# Substitutions in a nanobody against an AraC family regulator

A tyrosine, able both to pack and to hydrogen bond, sits amid a largely helical surface of the target, an AraC family transcriptional regulator from a Bacteroidales bacterium. The starting nanobody met it with CDR1 and CDR3, while CDR2 lay against nearby helices. All structures and binding changes here were computed, not measured in the lab.

Target sequence: MTKLYSKVLGLMEEKRPWLDGDFCVGQLAKRLFCSRSVLSKTINICSGHNFRWLVNYYRIIYAAALMKKDPYMKIEEVAKLSGFNTLPTFNSAFKLMMKERPSEYMARVREATLPRRLPSMSRGLRP

Starting nanobody: QVQLQESGGGLVQAGGSLRLSCAASGNISLLFIMGWYRQAPGKEREFVAAITSNGVAYYADSVKGRFTISRDNAKNTVYLQMNSLKPEDTAVYYCASPLRFYWGQGTQVTVSS

The predicted pose of the binder on its target:
Amino acid sequence: MTKLYSKVLGLMEEKRPWLDGDFCVGQLAKRLFCSRSVLSKTINICSGHNFRWLVNYYRIIYAAALMKKDPYMKIEEVAKLSGFNTLPTFNSAFKLMMKERPSEYMARVREATLPRRLPSMSRGLRP
Amino acid sequence: QVQLQESGGGLVQAGGSLRLSCAASGNISLLFIMGWYRQAPGKEREFVAAITSNGVAYYADSVKGRFTISRDNAKNTVYLQMNSLKPEDTAVYYCASPLRFYWGQGTQVTVSS
């Protein structure tokens, strides 16, 4: 069980199959030469989560990295590039994993990329 | 949104032990899986060990039985206990998040014969 799970994690890290919106447990089982039932049970026991959660975990990590690299990309485009087929599914997964909405995260990233502003009540500015 | 800080590296004789630590901060939801990688001079970084937040660990074959990864979720800290160290374990050891988007600065481990 632990050995199969390590193959799952390795494949997720190296091949990134979750970028394909159609990626499913059946495809993963075929790649790992095991039944879907054994694979689903292994993921549930070893991660404490189902297959969809594990896929969305990787997708959201990737989405957050995209937003950091290009903070003005449309959120719908980020979702699509991260393997989500619909924006509502992306929004739900993002909130679950990041504990904030995608728009809130993006706004914070945009704020961090602007030139640093001095506080209005700070020391005097040079002429 | 995740910062990783390694510590615990050093010089040790073959057969000795070291314990590495990786303190993590930031968005703890992204820390479900944390791991260790290493890079010897002139080689690519290689996987060493990883652990999930619910405590499932796995290891590279080269370290299995000698290294133990563990995790303290209350402190957001991951540990790598390295026993029976060999000169070939000499490397910079990095703590990393999934997809290697977040890395620590690395800690040098040197095993003398």

Numbering runs sequentially along each chain and follows no antibody scheme.

## Step 1: F101A

The binder's Phe101, in CDR3, rested against target Ile61, Tyr62 and Ala65. F101A left the nanobody a weaker predicted binder. No reliable pose emerged, perhaps because a methyl group could not cover that hydrophobic patch.

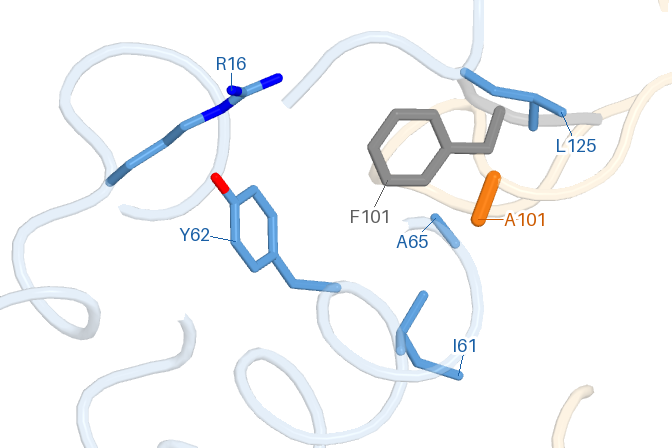
F101A, with the old side chain gray, the new one orange, and target residues including Ile61, Tyr62 and Ala65 blue. The close-ups each come from a single predicted structure, whose polar contacts are dashed; the discussion ignores those that don't recur across predictions.

## Step 2: L31R

Leu31 in CDR1 only grazed target Tyr57. L31R yielded a looser binder in the prediction. Its placement was uncertain, and so slight an original contact does not explain the loss.

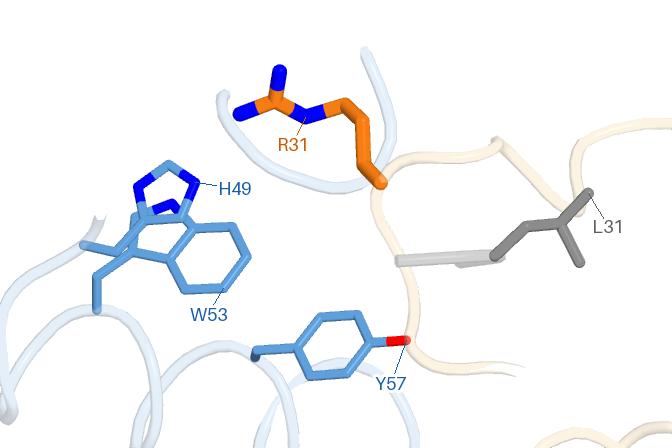
L31R laid onto the earlier pose, near target His49, Trp53 and Tyr57.

## Step 3: L30F

Leu30 in CDR1 lay against target Met98, and its backbone hydrogen bonded to target Tyr57. Versus the best design so far, L30F was predicted to bind worse. The variant found no dependable pose; a rigid ring may have fitted less easily than leucine.

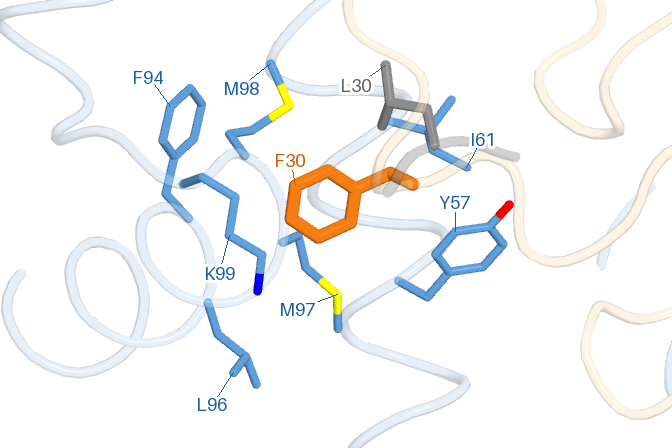
L30F laid onto the earlier pose, near target Tyr57, Ile61 and Met98.

## Step 4: P98Y

Pro98 in CDR3 touched target Tyr57 and Ile61. With P98Y, the modelled variant underperformed the starting design. It could not be placed with confidence, possibly for lack of room for tyrosine.

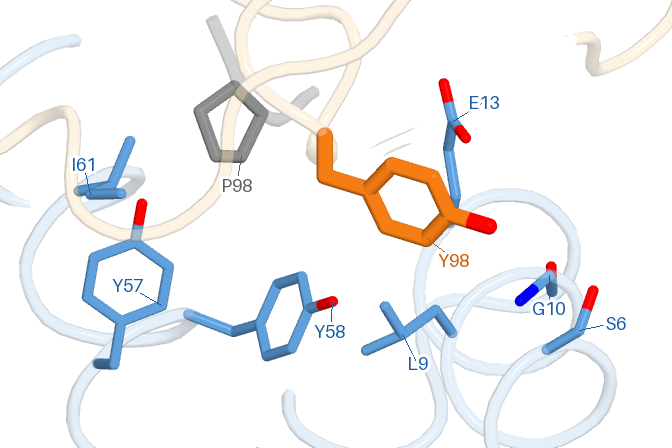
P98Y beside target Glu13, Tyr57, Tyr58 and Ile61.

## Step 5: A57N

Ala57 in CDR2 just brushed target Thr2. Per the model, A57N probably impaired recognition of the target. The pose became uncertain, and the contacts offer no clear reason.

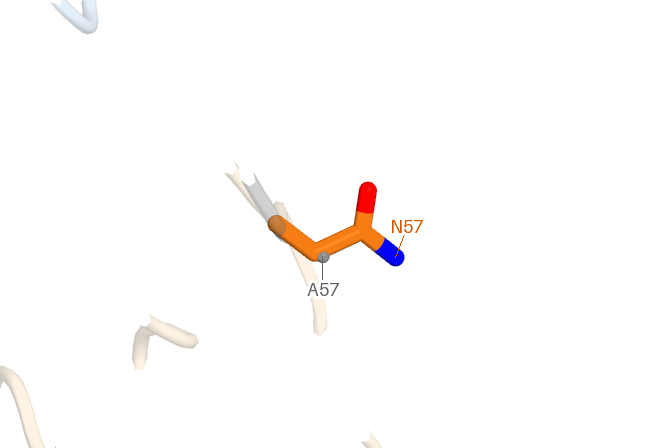
A57N laid onto the earlier pose, with no target residue close enough to draw.

## Step 6: P98N

This substitution put a polar amide where the binder's Pro98 met target Tyr57 and Ile61. P98N left the nanobody a weaker predicted binder. No convincing pose resulted. Asparagine may have been too large or too polar for this spot.

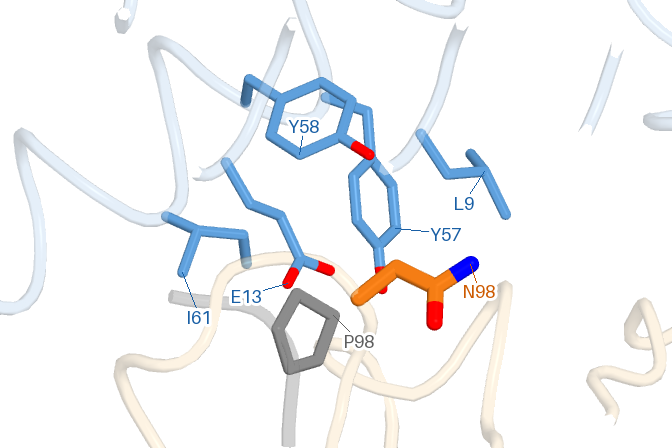
P98N beside target Leu9, Tyr57 and Ile61.

## Step 7: L30R

Arginine replaced the binder's Leu30, the neighbor of target Met98. L30R yielded a looser binder in the model, with no settled placement. Together with L30F, this suggested a preference for a medium-sized aliphatic side chain.

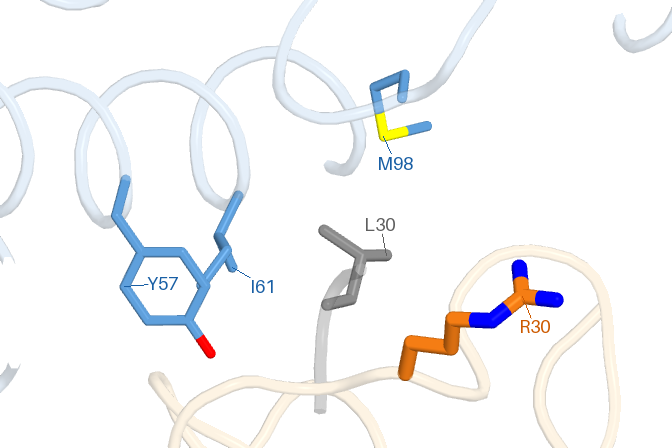
L30R laid onto the earlier pose, near target Tyr57, Ile61 and Met98.

## Step 8: P98F

Phenylalanine took the place of the binder's Pro98, next to target Tyr57 and Ile61. Versus the best design so far, P98F was expected to bind worse. Its pose was unreliable, like that of P98Y, implicating ring bulk more than tyrosine's hydroxyl.

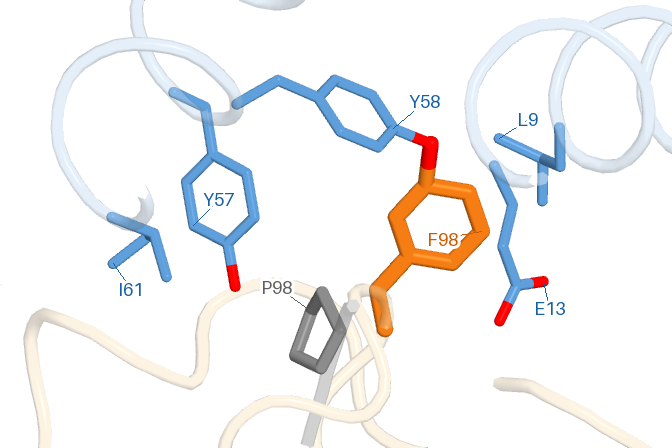
P98F beside target Tyr57, Tyr58 and Ile61.

## Step 9: F32D

Phe32 in CDR1 nestled among target Ser47, His49, Trp53 and Tyr57, with a backbone hydrogen bond to the last. F32D underperformed the starting design in the prediction. No trustworthy pose remained, plausibly because aspartate gave up aromatic packing and is costly to bury.

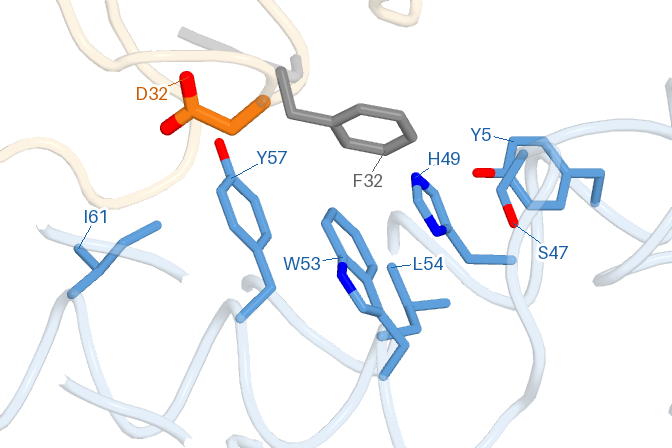
F32D laid onto the earlier pose, near target Ser47, His49, Trp53 and Tyr57.

## Step 10: P98A

Alanine replaced the binder's Pro98, whose ring contacted target Tyr57 and Ile61. Per the model, P98A probably enhanced recognition, and it was carried forward. Ala98 kept only the contact with Ile61. Since tyrosine, asparagine and phenylalanine had all fared worse, small size probably mattered, and removing proline may also have relaxed the loop.

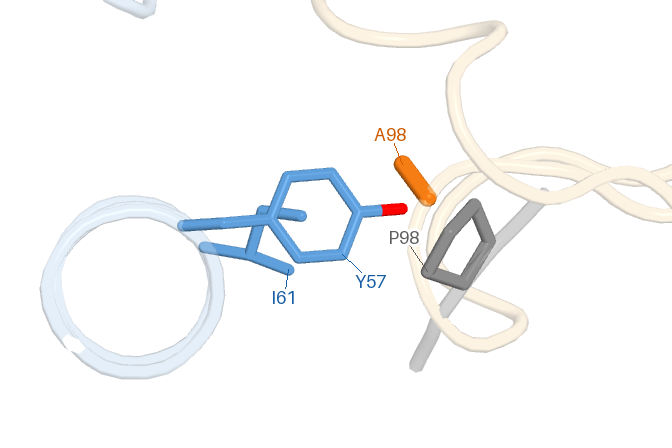
P98A near target Tyr57 and Ile61, with the old binder laid onto the new pose.

## Step 11: Y58F

In the P98A design, the binder's Tyr58 in CDR2 lay along target Tyr5, Ser6 and Leu9. Y58F left predicted binding about equally good and was not kept. Phenylalanine touched the same residues, suggesting that the hydroxyl added little. Elsewhere, binder Arg100 lost a salt bridge to target Glu13.

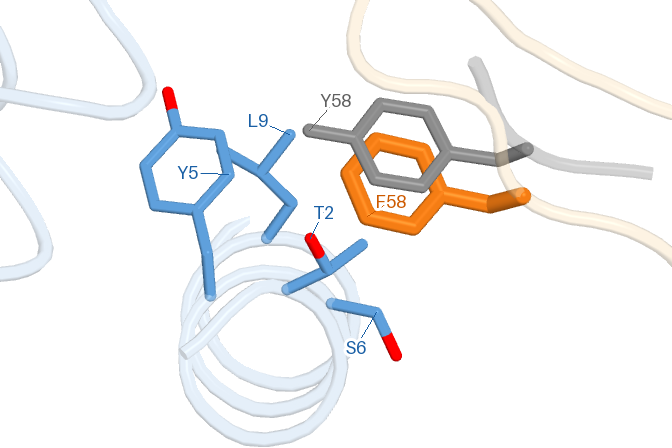
Y58F beside target Thr2, Tyr5, Ser6 and Leu9.

## Step 12: F32R

The binder's Phe32 now contacted target Leu54 as well as Ser47, His49, Trp53 and Tyr57. F32R yielded a far looser predicted binder, which could not be reliably positioned. With both charges disfavored, this pocket appeared to need an uncharged, hydrophobic occupant.

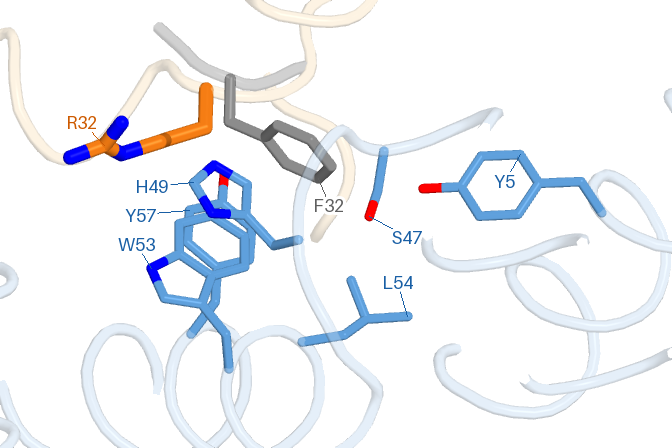
F32R among target His49, Trp53, Leu54 and Tyr57.

## Step 13: L99E

Leu99 in CDR3 was tucked against the target's Tyr57, Tyr58 and Ile61. Versus the best design so far, L99E was predicted to bind far worse. No clear pose emerged, probably because this nonpolar patch could not compensate a carboxylate for losing water.

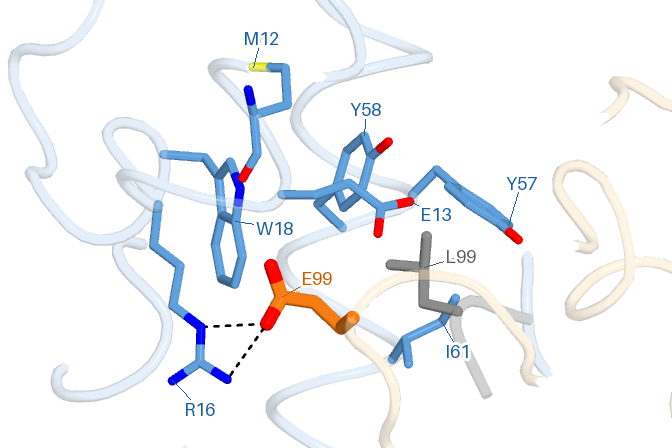
L99E beside target Glu13, Tyr57, Tyr58 and Ile61.

## Step 14: N54F

Asn54 in CDR2 hydrogen bonded to the backbone of target Ile45. In the model, N54F fell far short of the best design so far. The pose shifted, Phe54 met target Ala64, and binder Thr52 left target Tyr5. Phenylalanine cannot supply the amide's hydrogen bond, which may have held CDR2 in register.

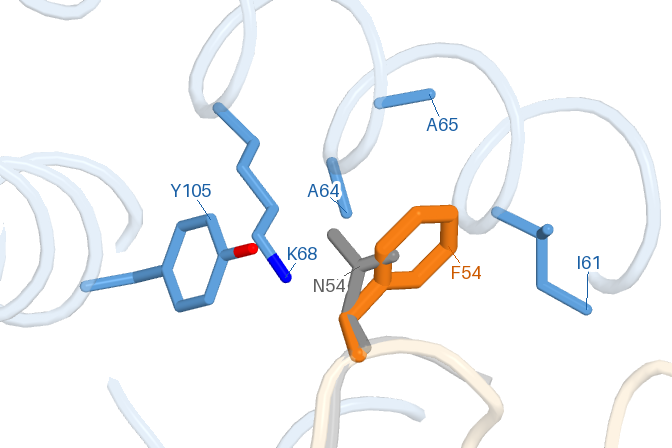
N54F near target Ile61, Ala64 and Lys68, with the old binder laid onto the new pose.

## Step 15: Y102I

Tyr102 in CDR3 made only glancing contact with target Met98. Per the model, Y102I probably impaired recognition. The nanobody adopted a different pose, where Ile102 had no consistent partner. Tyrosine may have supported the loop's shape, though the contacts leave this open.

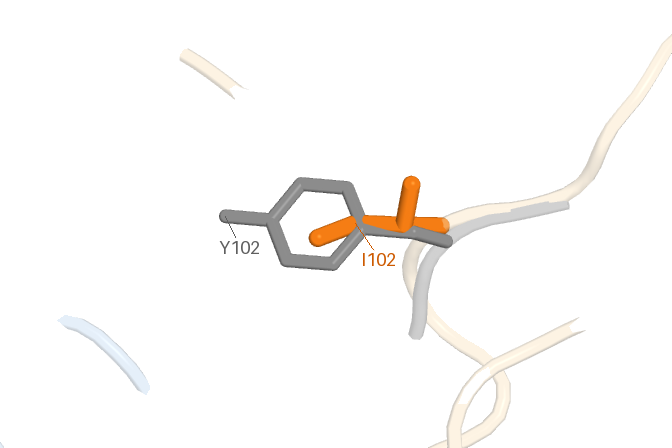
Y102I with the old binder laid onto the new pose and no target residue near enough to draw.

## Step 16: F101I

The binder's Phe101 now covered target Ile61, Ala64, Ala65 and Lys68. F101I left the nanobody a weaker predicted binder. Ile101 made no lasting contact and the pose moved, separating binder Phe32 from target His49 and binder Ile33 from target Leu9. Binder Thr52 also lost a hydrogen bond to the backbone of target Cys46. As with alanine, the ring's reach was probably missed.

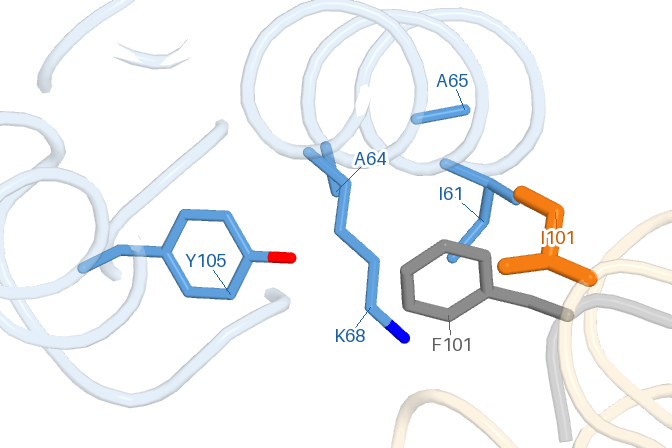
F101I beside target Ile61, Ala64, Ala65 and Lys68.

## Step 17: I33T

Ile33 in CDR1 leaned on target Leu9. I33T yielded a much looser binder in the prediction, with no credible pose. Threonine is similarly branched but smaller and polar, so lost hydrophobic contact was the likely cause.

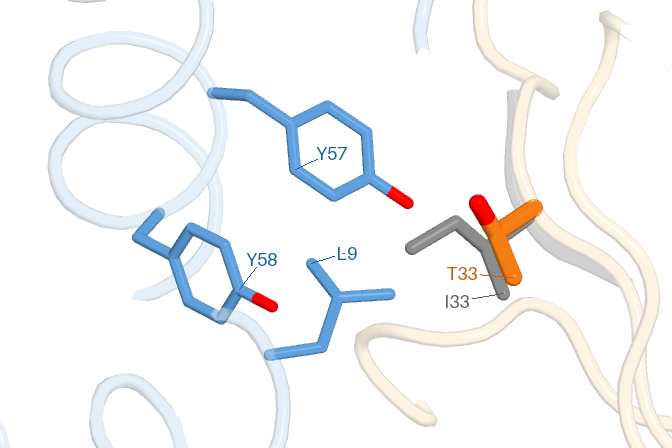
I33T laid onto the earlier pose, near target Leu9, Tyr57 and Tyr58.

## Step 18: Y58R

Arginine replaced the binder's Tyr58, which lay on target Tyr5, Ser6 and Leu9. Versus the best design so far, Y58R was predicted to bind far better, and it was carried forward with P98A.

Arg58 only skimmed target Glu13. Binder Asn27, Asn54 and Val56 gained packing against target Lys99, Cys46 and Tyr5, respectively. Meanwhile, Asn27 lost its hydrogen bond to the backbone of target Met98, and binder Ser29 eased off target Met97. Removing the ring, which Y58F had retained, may have let CDR2 settle, and attraction to Glu13 may have helped. Arginine's own contact does not explain so large a gain.

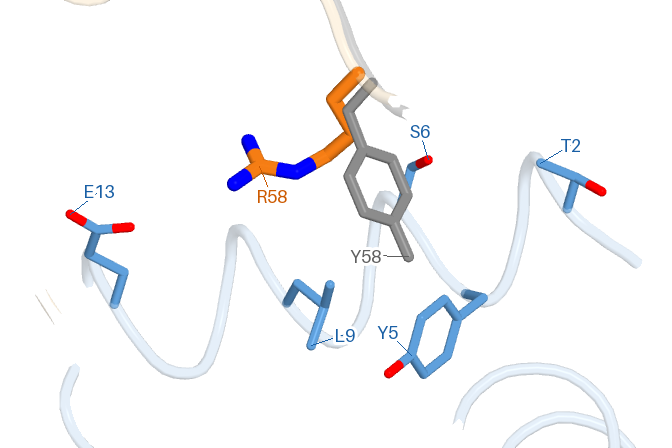
Y58R beside target Tyr5, Ser6, Leu9 and Glu13.

## Step 19: S29F

Ser29 in CDR1 lightly touched target Trp53, Tyr57, Met97 and Lys99. S29F underperformed the best design so far in the model. Phe29 pressed against target Trp53, Tyr57, Ile60 and Met97, and the pose shifted. Binder Gln1 moved from target Arg108 to Tyr105, binder Ile33 gained a backbone hydrogen bond to target Tyr57, and binder Leu99 reached target Glu13. However, binder Asn27 lost its hydrogen bond to the target's Met97 backbone and its contact with Lys99. Accommodating the ring apparently cost more than the new contacts returned.

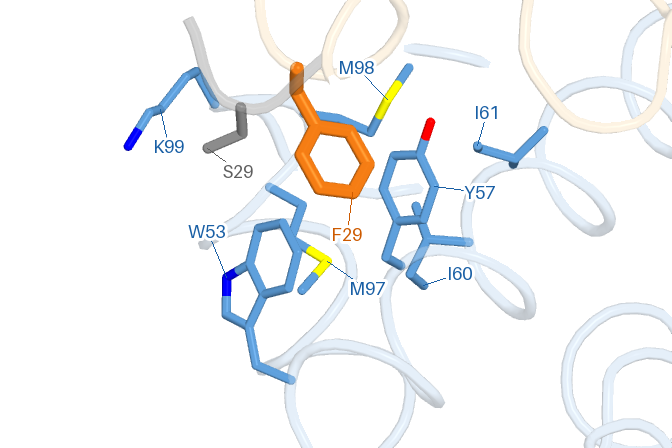
S29F beside target Trp53, Tyr57, Ile60 and Met97.

## What this target wants from a binder

The best design overall carried P98A and Y58R. It was predicted to bind far better than the start, with moderate confidence in its interface.

Final nanobody: QVQLQESGGGLVQAGGSLRLSCAASGNISLLFIMGWYRQAPGKEREFVAAITSNGVARYADSVKGRFTISRDNAKNTVYLQMNSLKPEDTAVYYCASALRFYWGQGTQVTVSS

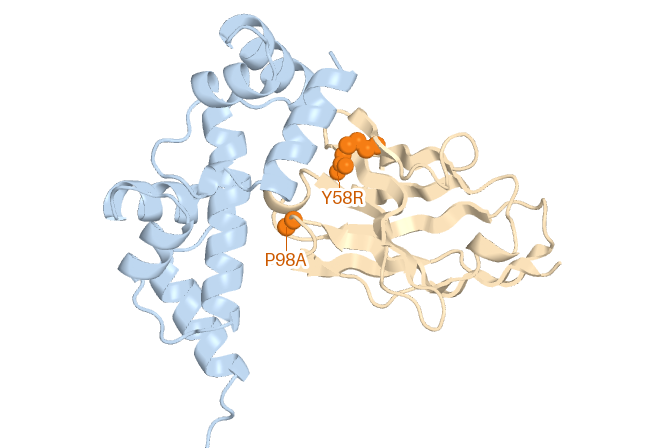
The final complex, with the target pale blue, the binder pale orange, and the P98A and Y58R side chains as orange spheres.

The predictions favored a hydrophobic core around target Tyr57 and Ile61. Binder Phe32 filled the pocket by target His49 and Trp53, and binder Phe101 spread its ring across target Ile61, Ala64 and Ala65. Aliphatic side chains suited binder positions 30, 33 and 99, while position 98 did best with little alanine.

Around that core, the predictions favored polar binder residues: Asn54 to bond with the backbone of target Ile45, and Arg58 near target Glu13. Binder Arg100 formed a salt bridge with that glutamate, though it was never itself substituted.

They disfavored charge at binder positions 30, 31, 32 and 99, threonine at 33, asparagine at 57 and 98, new rings at 29, 30, 54 and 98, and removal of the rings at 101 and 102. More contact at a substituted position was no guarantee of better predicted binding: both retained side chains touched the target less than those they replaced.